# A nanobody against a fructose PTS IIA component

A tyrosine on a surface loop is the landmark of this binding site, with an arginine, a histidine and several aliphatic side chains nearby. The target is a Bacillota phosphotransferase system (PTS) IIA component of the fructose subfamily, and the binder is a 126-residue nanobody. All structures and binding outcomes here are computed predictions, not measurements.

Target sequence: MNIQEYISKDCVTFQLQADKKEAALKEMAELLYQAGKVKNLSLYLKAVEERELEYTTGIGGGIAIPHGKSATVPHACIAFGKSETGIAWNSLDEKPVYCVFMLAIPEHEDETHLDMLSTLARKLMHQEVQEALLQANDIDTFYQAIE

Starting nanobody: EVQLLESGGGEVQPGGSLRLSCAASGFIFYLYVMSWYRQAPGKQREWVSTIEPLGLTDYAESVKGRFTISRDNAKNTLYLQMSSLRAEDTAVYYCAALLFLRLRGNRPDESDYQYWGQGTLVTVKP

Here is the predicted structure of the unmutated complex.
Amino acid sequence: MNIQEYISKDCVTFQLQADKKEAALKEMAELLYQAGKVKNLSLYLKAVEERELEYTTGIGGGIAIPHGKSATVPHACIAFGKSETGIAWNSLDEKPVYCVFMLAIPEHEDETHLDMLSTLARKLMHQEVQEALLQANDIDTFYQAIE
Amino acid sequence: EVQLLESGGGEVQPGGSLRLSCAASGFIFYLYVMSWYRQAPGKQREWVSTIEPLGLTDYAESVKGRFTISRDNAKNTLYLQMSSLRAEDTAVYYCAALLFLRLRGNRPDESDYQYWGQGTLVTVKP
Repeated sequence: MNIQEYISKDCVTFQLQADKKEAALKEMAELLYQAGKVKNLSLYLKAVEERELEYTTGIGGGIAIPHGKSATVPHACIAFGKSETGIAWNSLDEKPVYCVFMLAIPEHEDETHLDMLSTLARKLMHQEVQEALLQANDIDTFYQAIE
Repeated sequence: EVQLLESGGGEVQPGGSLRLSCAASGFIFYLYVMSWYRQAPGKQREWVSTIEPLGLTDYAESVKGRFTISRDNAKNTLYLQMSSLRAEDTAVYYCAALLFLRLRGNRPDESDYQYWGQGTLVTVKP
């Protein structure tokens, strides 16, 4: 699976403004909504917030993978946001998150899209990928980091 | 390739103790919710215990106070310390793994688990 196929350049920001998790979830969901990837912001955001309340999505290494299934998502997609200052996410390694990958999943998509979470986690836990993401400040270097 | 390999089963007298191990490979162990299930002859497989990545544990009422689940993330190994064993604990014990990112709010159902071991037999003599 090539995760870059799911990430439109319109869904990438290197200047995530939020300084808290709840605001970051909203900012990332707004990015997807503005790019036309999510048809109802509040319904999608509610799904993401409900999932996050069950257990953290911070996998360690400065990375979180918040996600939600919603009928308002026509096609599976990913938004990326980079924070310069870090966001408390109650991550598994108890360190701040700097790279947020928000995954939007159609409500009736099959197990293939659940496998996206597994694949994304495996790829993003490689130290080389984590280091490249921290250095990435433009779309081309971002796509190269996740290649 | 993902593998979960249980060991430590065997025969034991009532009131005895055993420690089961589950060696994991092929996935990033500390990202997974790990559980033990068991299946007695002629019965449905039933949940025994769960340990989350951050160490929170839960137990079936029938084993609470007698069994202790633990994990060693450095060794990629799940454990079940069983004590005060009874005849009704006789079963094949399976370890199971689920990526924590796939949690859906409730304690995971048996069908939510992605990976399963082959099982290890525990026999408590009558």

Numbering runs sequentially along each chain, without an antibody scheme, and the target's tyrosine is Y55. Each mutant is compared with the reference, the best design so far, beginning with the starting nanobody.

## Mutant 1

Does L to G at position 99 enhance predicted binding? No, it reduces it sharply.

In the reference, L99 of the binder's CDR3 loop rests against L117 and S118 on a target helix. With glycine, no reliable complex is predicted. Losing the side chain probably removes useful packing and may also loosen the loop.

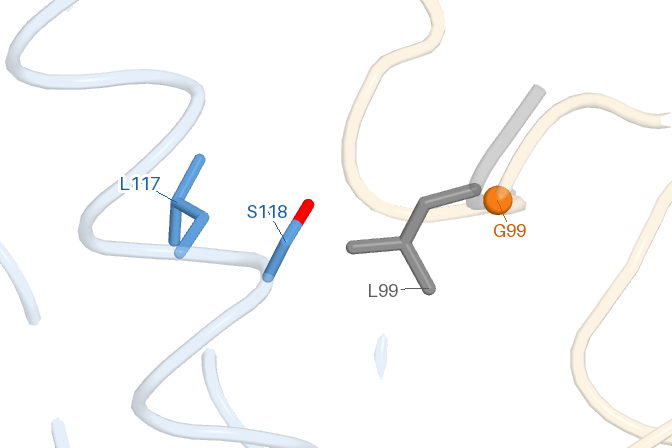
L to G at position 99, with the old side chain in gray, the new residue in orange and target L117 and S118 in blue. Only one of the repeated predictions is pictured each time, with dashes for its possible hydrogen bonds; some don't hold up in repeat predictions, and the text doesn't count them.

## Mutant 2

Is the mutant with L to F at position 31 and L to S at position 101 predicted to be the better binder? No, it is predicted to be far worse.

L31 in CDR1 touches target I59, while L101 in CDR3 nestles among target T57, I59, I65, H67 and L117. The mutant cannot be placed with confidence. Small, polar serine would plausibly fill that pocket poorly, but the bulkier phenylalanine may share the blame.

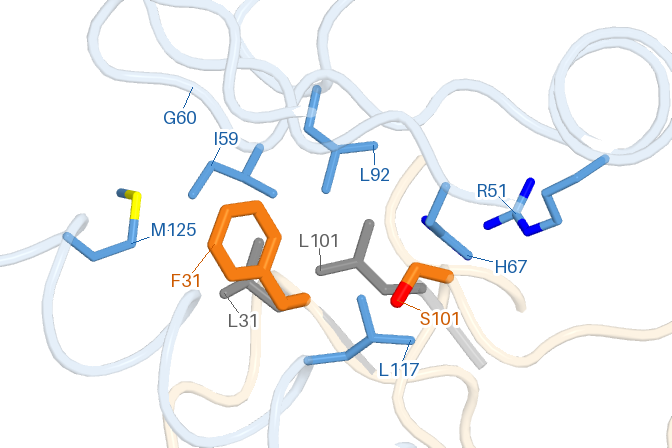
L to F at position 31 and L to S at position 101, laid onto the earlier design's pose near target I59, H67, L117 and M125.

## Mutant 3

Is L to I at position 103 better, worse or a tie in the predictions? A tie.

Either CDR3 residue lies against target Y55 and hydrogen bonds through its backbone to target R51, so the shifted branch seems tolerated. A new hydrogen bond from the backbone of binder G105 to target E54 brings no clear advantage, and the reference keeps leucine.

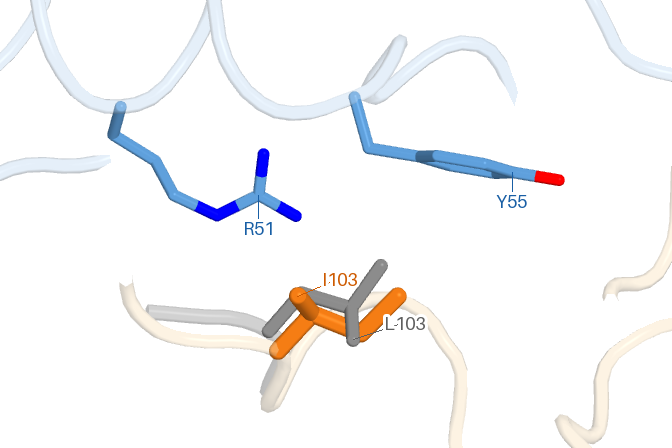
L to I at position 103, beside target R51 and Y55.

## Mutant 4

Is T in place of F at position 100 expected to improve, impair or maintain binding? It likely impairs binding severely.

The ring of F100 in CDR3 sits among target Y55, T56, T57, I59 and L92, and its backbone hydrogen bonds to target R51. Threonine yields no dependable binding arrangement, probably because it is too short and polar to cover that surface.

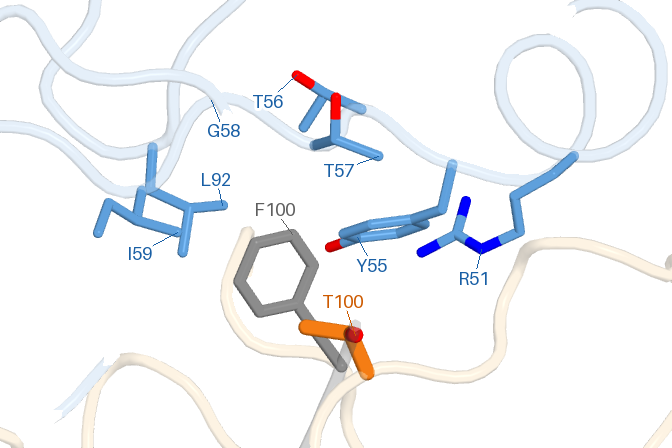
F to T at position 100, laid onto the earlier design's pose among target R51, Y55, I59 and L92.

## Mutant 5

Is it true that L to I at position 31 would cost some binding? No, predicted binding is retained.

This CDR1 side chain trades its contact with target I59 for one with target L92, and binder L99 gains a contact with target A121. One hydrophobic contact appears to substitute for another. The mutation is not carried forward.

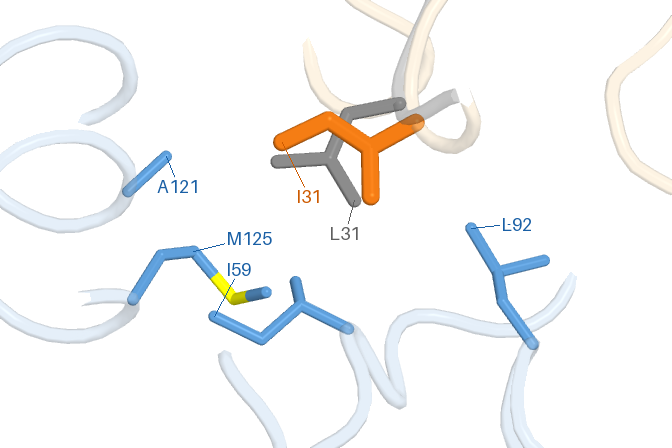
L to I at position 31, with target I59, L92, A121 and M125.

## Mutant 6

Would E to K at position 52 be a step backward? No, it is a predicted step forward, and this mutant becomes the reference.

Both glutamate and lysine lean on target Y55 from CDR2, so the contacts do not explain the gain. A positive charge may better suit a site that includes the acidic target residue E54, though no salt bridge appears.

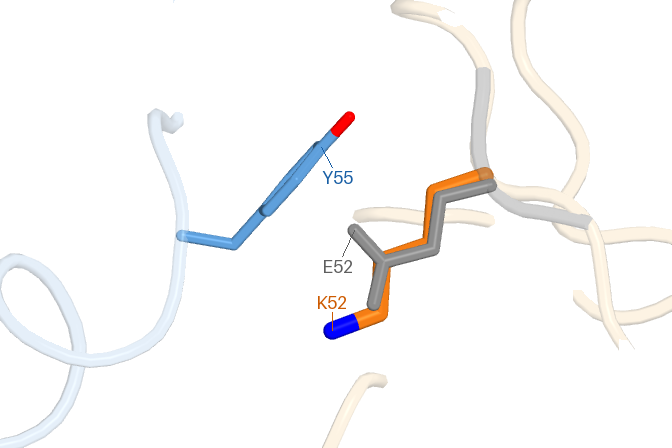
E to K at position 52, next to target Y55.

## Mutant 7

Does G to R at position 26 strengthen modelled binding? No, it is essentially unaltered.

Neither residue makes a lasting contact with the target from this CDR1 position. The added charge apparently finds no partner, and the reference keeps glycine.

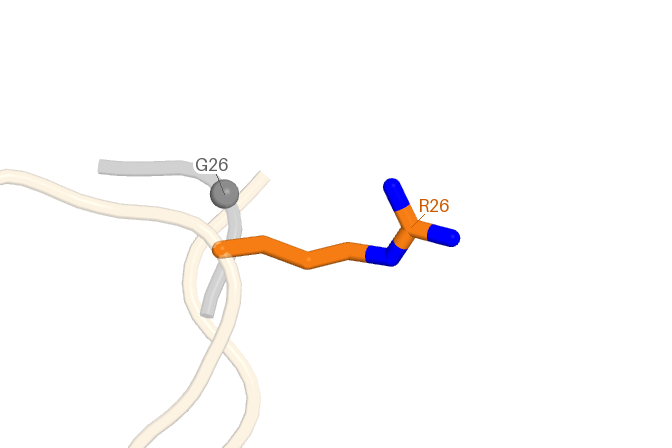
G to R at position 26, with no target residue near enough to draw.

## Mutant 8

Are L to S at position 99 and R to I at position 102 predicted to make a better binder? No, a much worse one.

In the reference, these CDR3 residues cover a target helix, with L99 on target L117 and S118, and R102 on target L114. The mutant has no trustworthy placement. Mutant 1 suggests that losing L99 could be enough, but the two effects are not separated here.

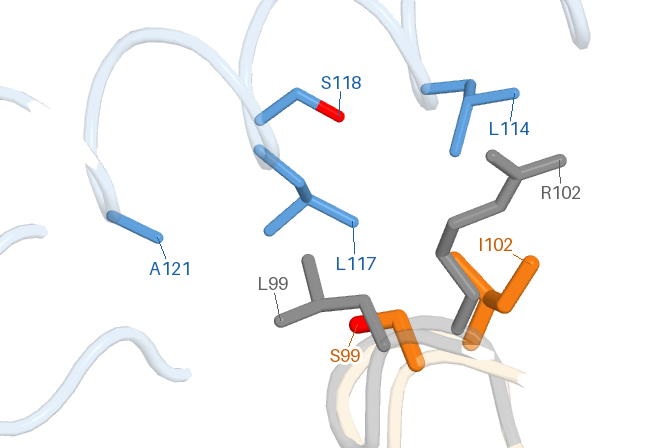
L to S at position 99 and R to I at position 102, by target L114, L117, S118 and A121.

## Mutant 9

Do F to H at position 100 and L to V at position 103 come out better, worse or tied? Worse, by a wide predicted margin.

Binder F100 and L103 both press on target Y55, and F100 also reaches target I59 and L92. With both changed, no convincing complex emerges. Histidine keeps a ring but is smaller and more polar, a possible echo of mutant 4. The shorter valine may also contribute.

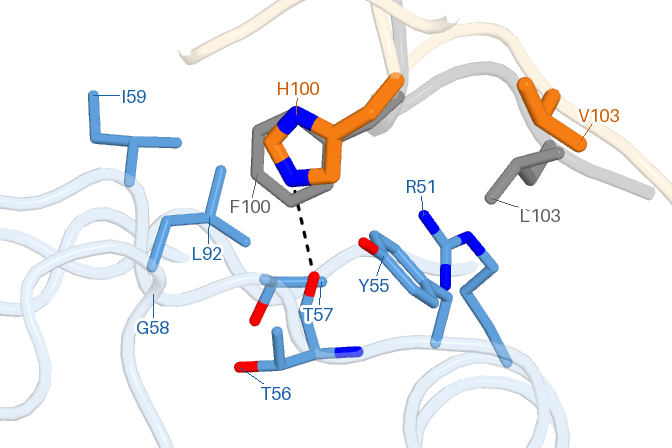
F to H at position 100 and L to V at position 103, near target R51, Y55, I59 and L92.

## Mutant 10

Should L to Y at position 101 improve, impair or maintain binding? It is expected to impair it greatly.

Binder L101 occupies the pocket lined by target T57, I59, I65, H67 and L117. With tyrosine, the nanobody's position becomes uncertain. The long, rigid ring and its hydroxyl probably do not fit a space that accommodates leucine.

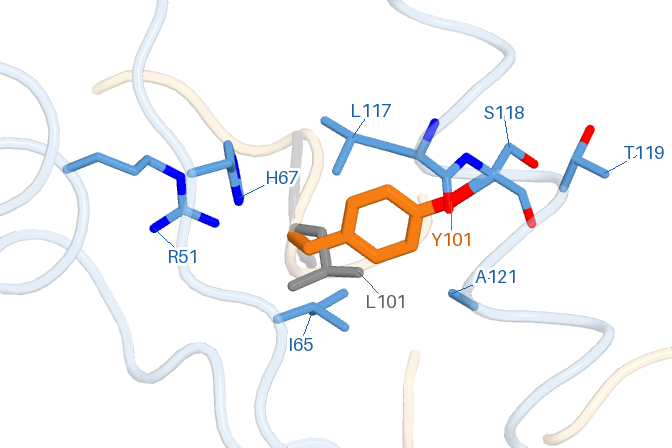
L to Y at position 101, with target R51, I65, H67 and L117.

## Mutant 11

Is it true that G to K at position 105 with Q to E at position 114 would cost some binding? No, the pair gains predicted binding, and both mutations enter the reference.

Before and after, binder position 105 only grazes target E54, and binder position 114 only brushes target S118. Elsewhere, binder R104 no longer lies close to the like-charged target K69. A better charge balance around CDR3 is a plausible cause, but this comparison cannot credit either mutation alone.

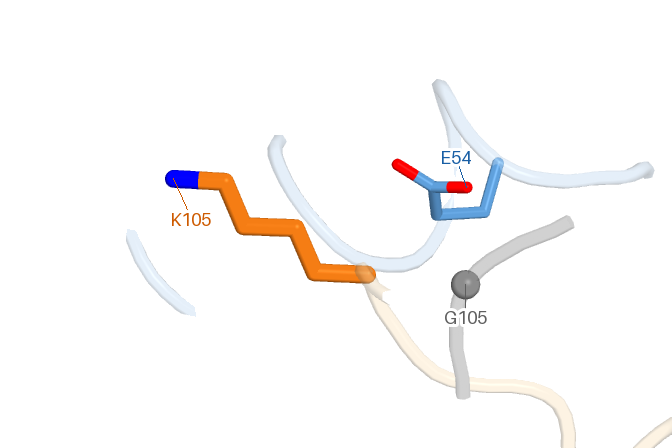
G to K at position 105, near target E54.

## Mutant 12

Would L to E at position 101 set the binder back? Yes, computed binding worsens drastically.

Binder L101 fills its largely hydrophobic pocket while its backbone hydrogen bonds to target R51 and H67. Glutamate gives no credible bound structure. Burying a charge beside target I59, I65 and L117 is probably costly. Together with serine and tyrosine, it suggests that the pocket selects for both size and nonpolar character.

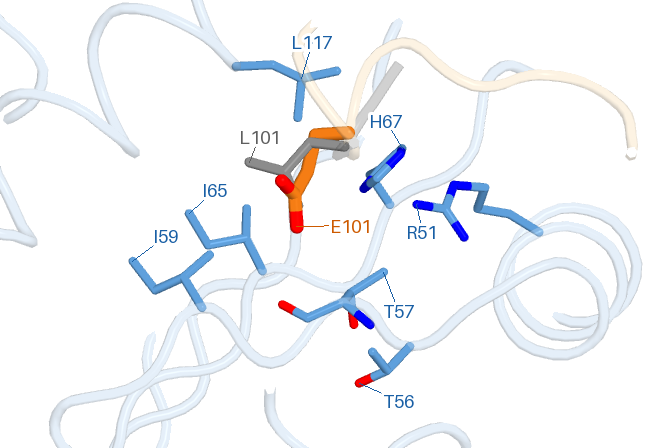
L to E at position 101, laid onto the earlier design's pose among target I59, I65, H67 and L117.

## Mutant 13

Does N to Y at position 106 enhance predicted binding? Yes, and this mutant takes over as the reference.

N106 in CDR3 has no persistent contact, whereas Y106 forms a backbone hydrogen bond to target E54. Because the bond uses the main chain, tyrosine may help indirectly, by favoring a loop shape that brings it within reach.

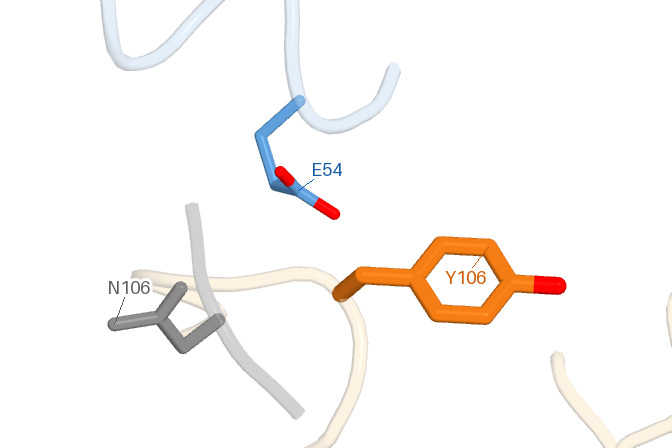
N to Y at position 106 beside target E54, with the old binder laid onto the new pose.

## Mutant 14

Is the mutant with K to G at position 105 predicted to bind better? No, it is predicted to bind worse, so lysine stays.

This reverses one mutation from mutant 11 and shows that K105 helps in the current reference. Either residue makes only marginal contact with target E54, so the contacts leave the loss unexplained. Longer-range attraction to that glutamate, or a less flexible loop, could favor lysine.

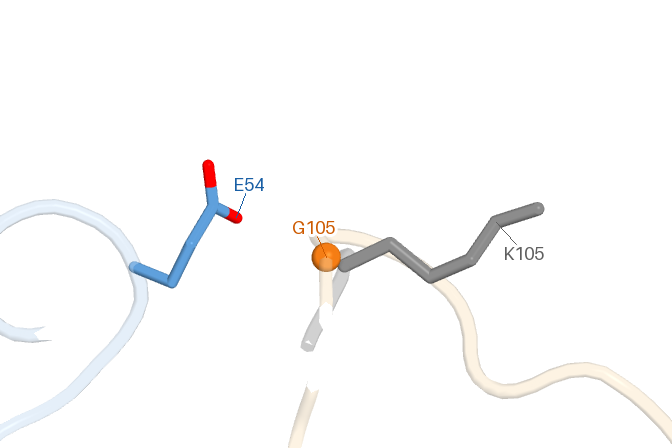
K to G at position 105, next to target E54.

## Mutant 15

Is L to S at position 56 with K to G at position 105 better, worse or a tie? A predicted tie, and neither mutation is kept.

Position 56 in CDR2 holds no steady contact with either side chain, and position 105 still only skims target E54. Since glycine alone is worse, serine may offset the loss, though no contact shows how. The advantage of K105 may therefore depend on the surrounding sequence.

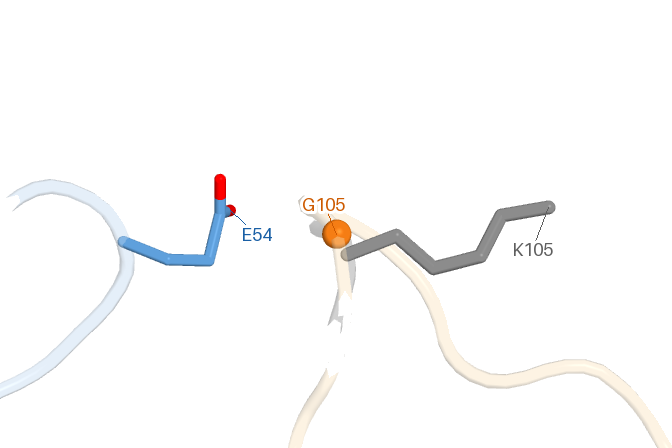
K to G at position 105 in the double mutant, with target E54.

## Mutant 16

Is D to P at position 109 expected to improve, impair or maintain binding? It likely maintains it.

Neither residue consistently touches the target. This part of CDR3 seems to tolerate both the loss of a charge and a more restricted backbone. The reference is unchanged.

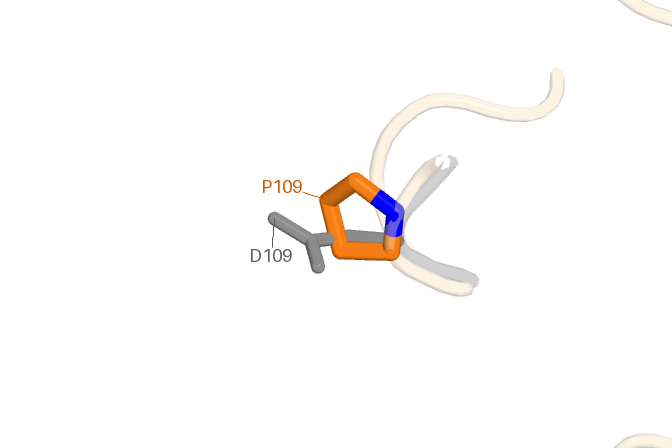
D to P at position 109, with no target residue close enough to show.

## Mutant 17

Is it true that L to W at position 54 would cost some binding? Yes, the predicted loss is large, and leucine stays.

L54 in CDR2 makes a backbone hydrogen bond to target Y55 and rests on target L92. Tryptophan gives up both and lies against Y55 instead. Binder K52 and P53 lose their contacts with that tyrosine, and binder L99 loses target L117.

New interactions do appear: binder Y30 hydrogen bonds to the backbone of target I59, the backbone of binder F100 bonds to target Y55, and binder E114 forms a salt bridge with target R122. The bulky ring probably shifts the whole interface at a cost these bonds cannot repay.

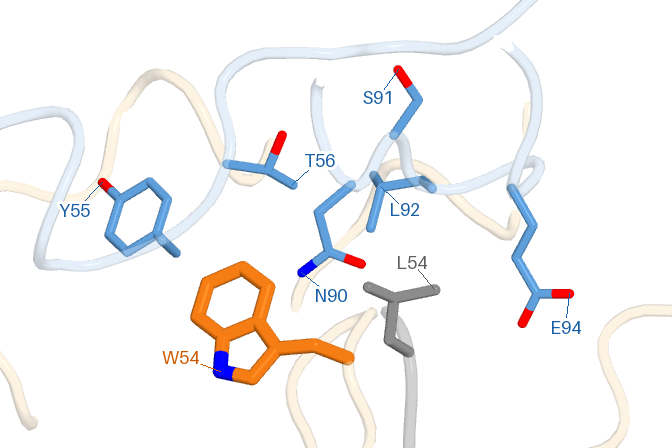
L to W at position 54, near target Y55, N90, S91 and L92.

## The final design

The best design is mutant 13, which has a confidently modelled interface and is predicted to bind far better than the start. It carries E to K at position 52, G to K at position 105, N to Y at position 106 and Q to E at position 114.

Final sequence: EVQLLESGGGEVQPGGSLRLSCAASGFIFYLYVMSWYRQAPGKQREWVSTIKPLGLTDYAESVKGRFTISRDNAKNTLYLQMSSLRAEDTAVYYCAALLFLRLRKYRPDESDYEYWGQGTLVTVKP

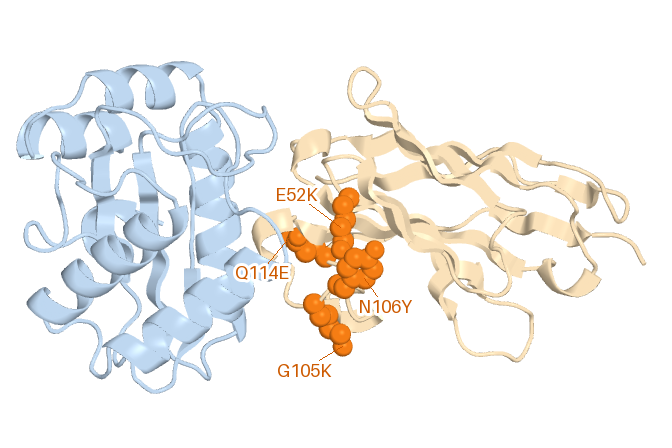
The final complex, with the target in pale blue, the binder in pale orange and the side chains that differ from the start as orange spheres.

## What does this target want from a binder?

The predictions favor a hydrophobic core in CDR3: leucine at 99 against the target helix bearing L117, phenylalanine at 100 across target Y55, I59 and L92, and leucine at 101 in the pocket by target I65 and H67. Backbone hydrogen bonds to target R51 and H67 accompany this packing. In CDR2, K52, P53 and L54 gather around target Y55. Binder positions 31 and 103 accept either leucine or isoleucine.

The predicted gains come around that core, from lysine at 52, tyrosine at 106 and, at least in the final sequence, lysine at 105. Binder E114 is retained but never tested alone.

The predictions argue against glycine at 99, threonine at 100, tyrosine or glutamate at 101, and tryptophan at 54. Serine at 99 or 101 and histidine at 100 are also suspect, although each appears only alongside another mutation.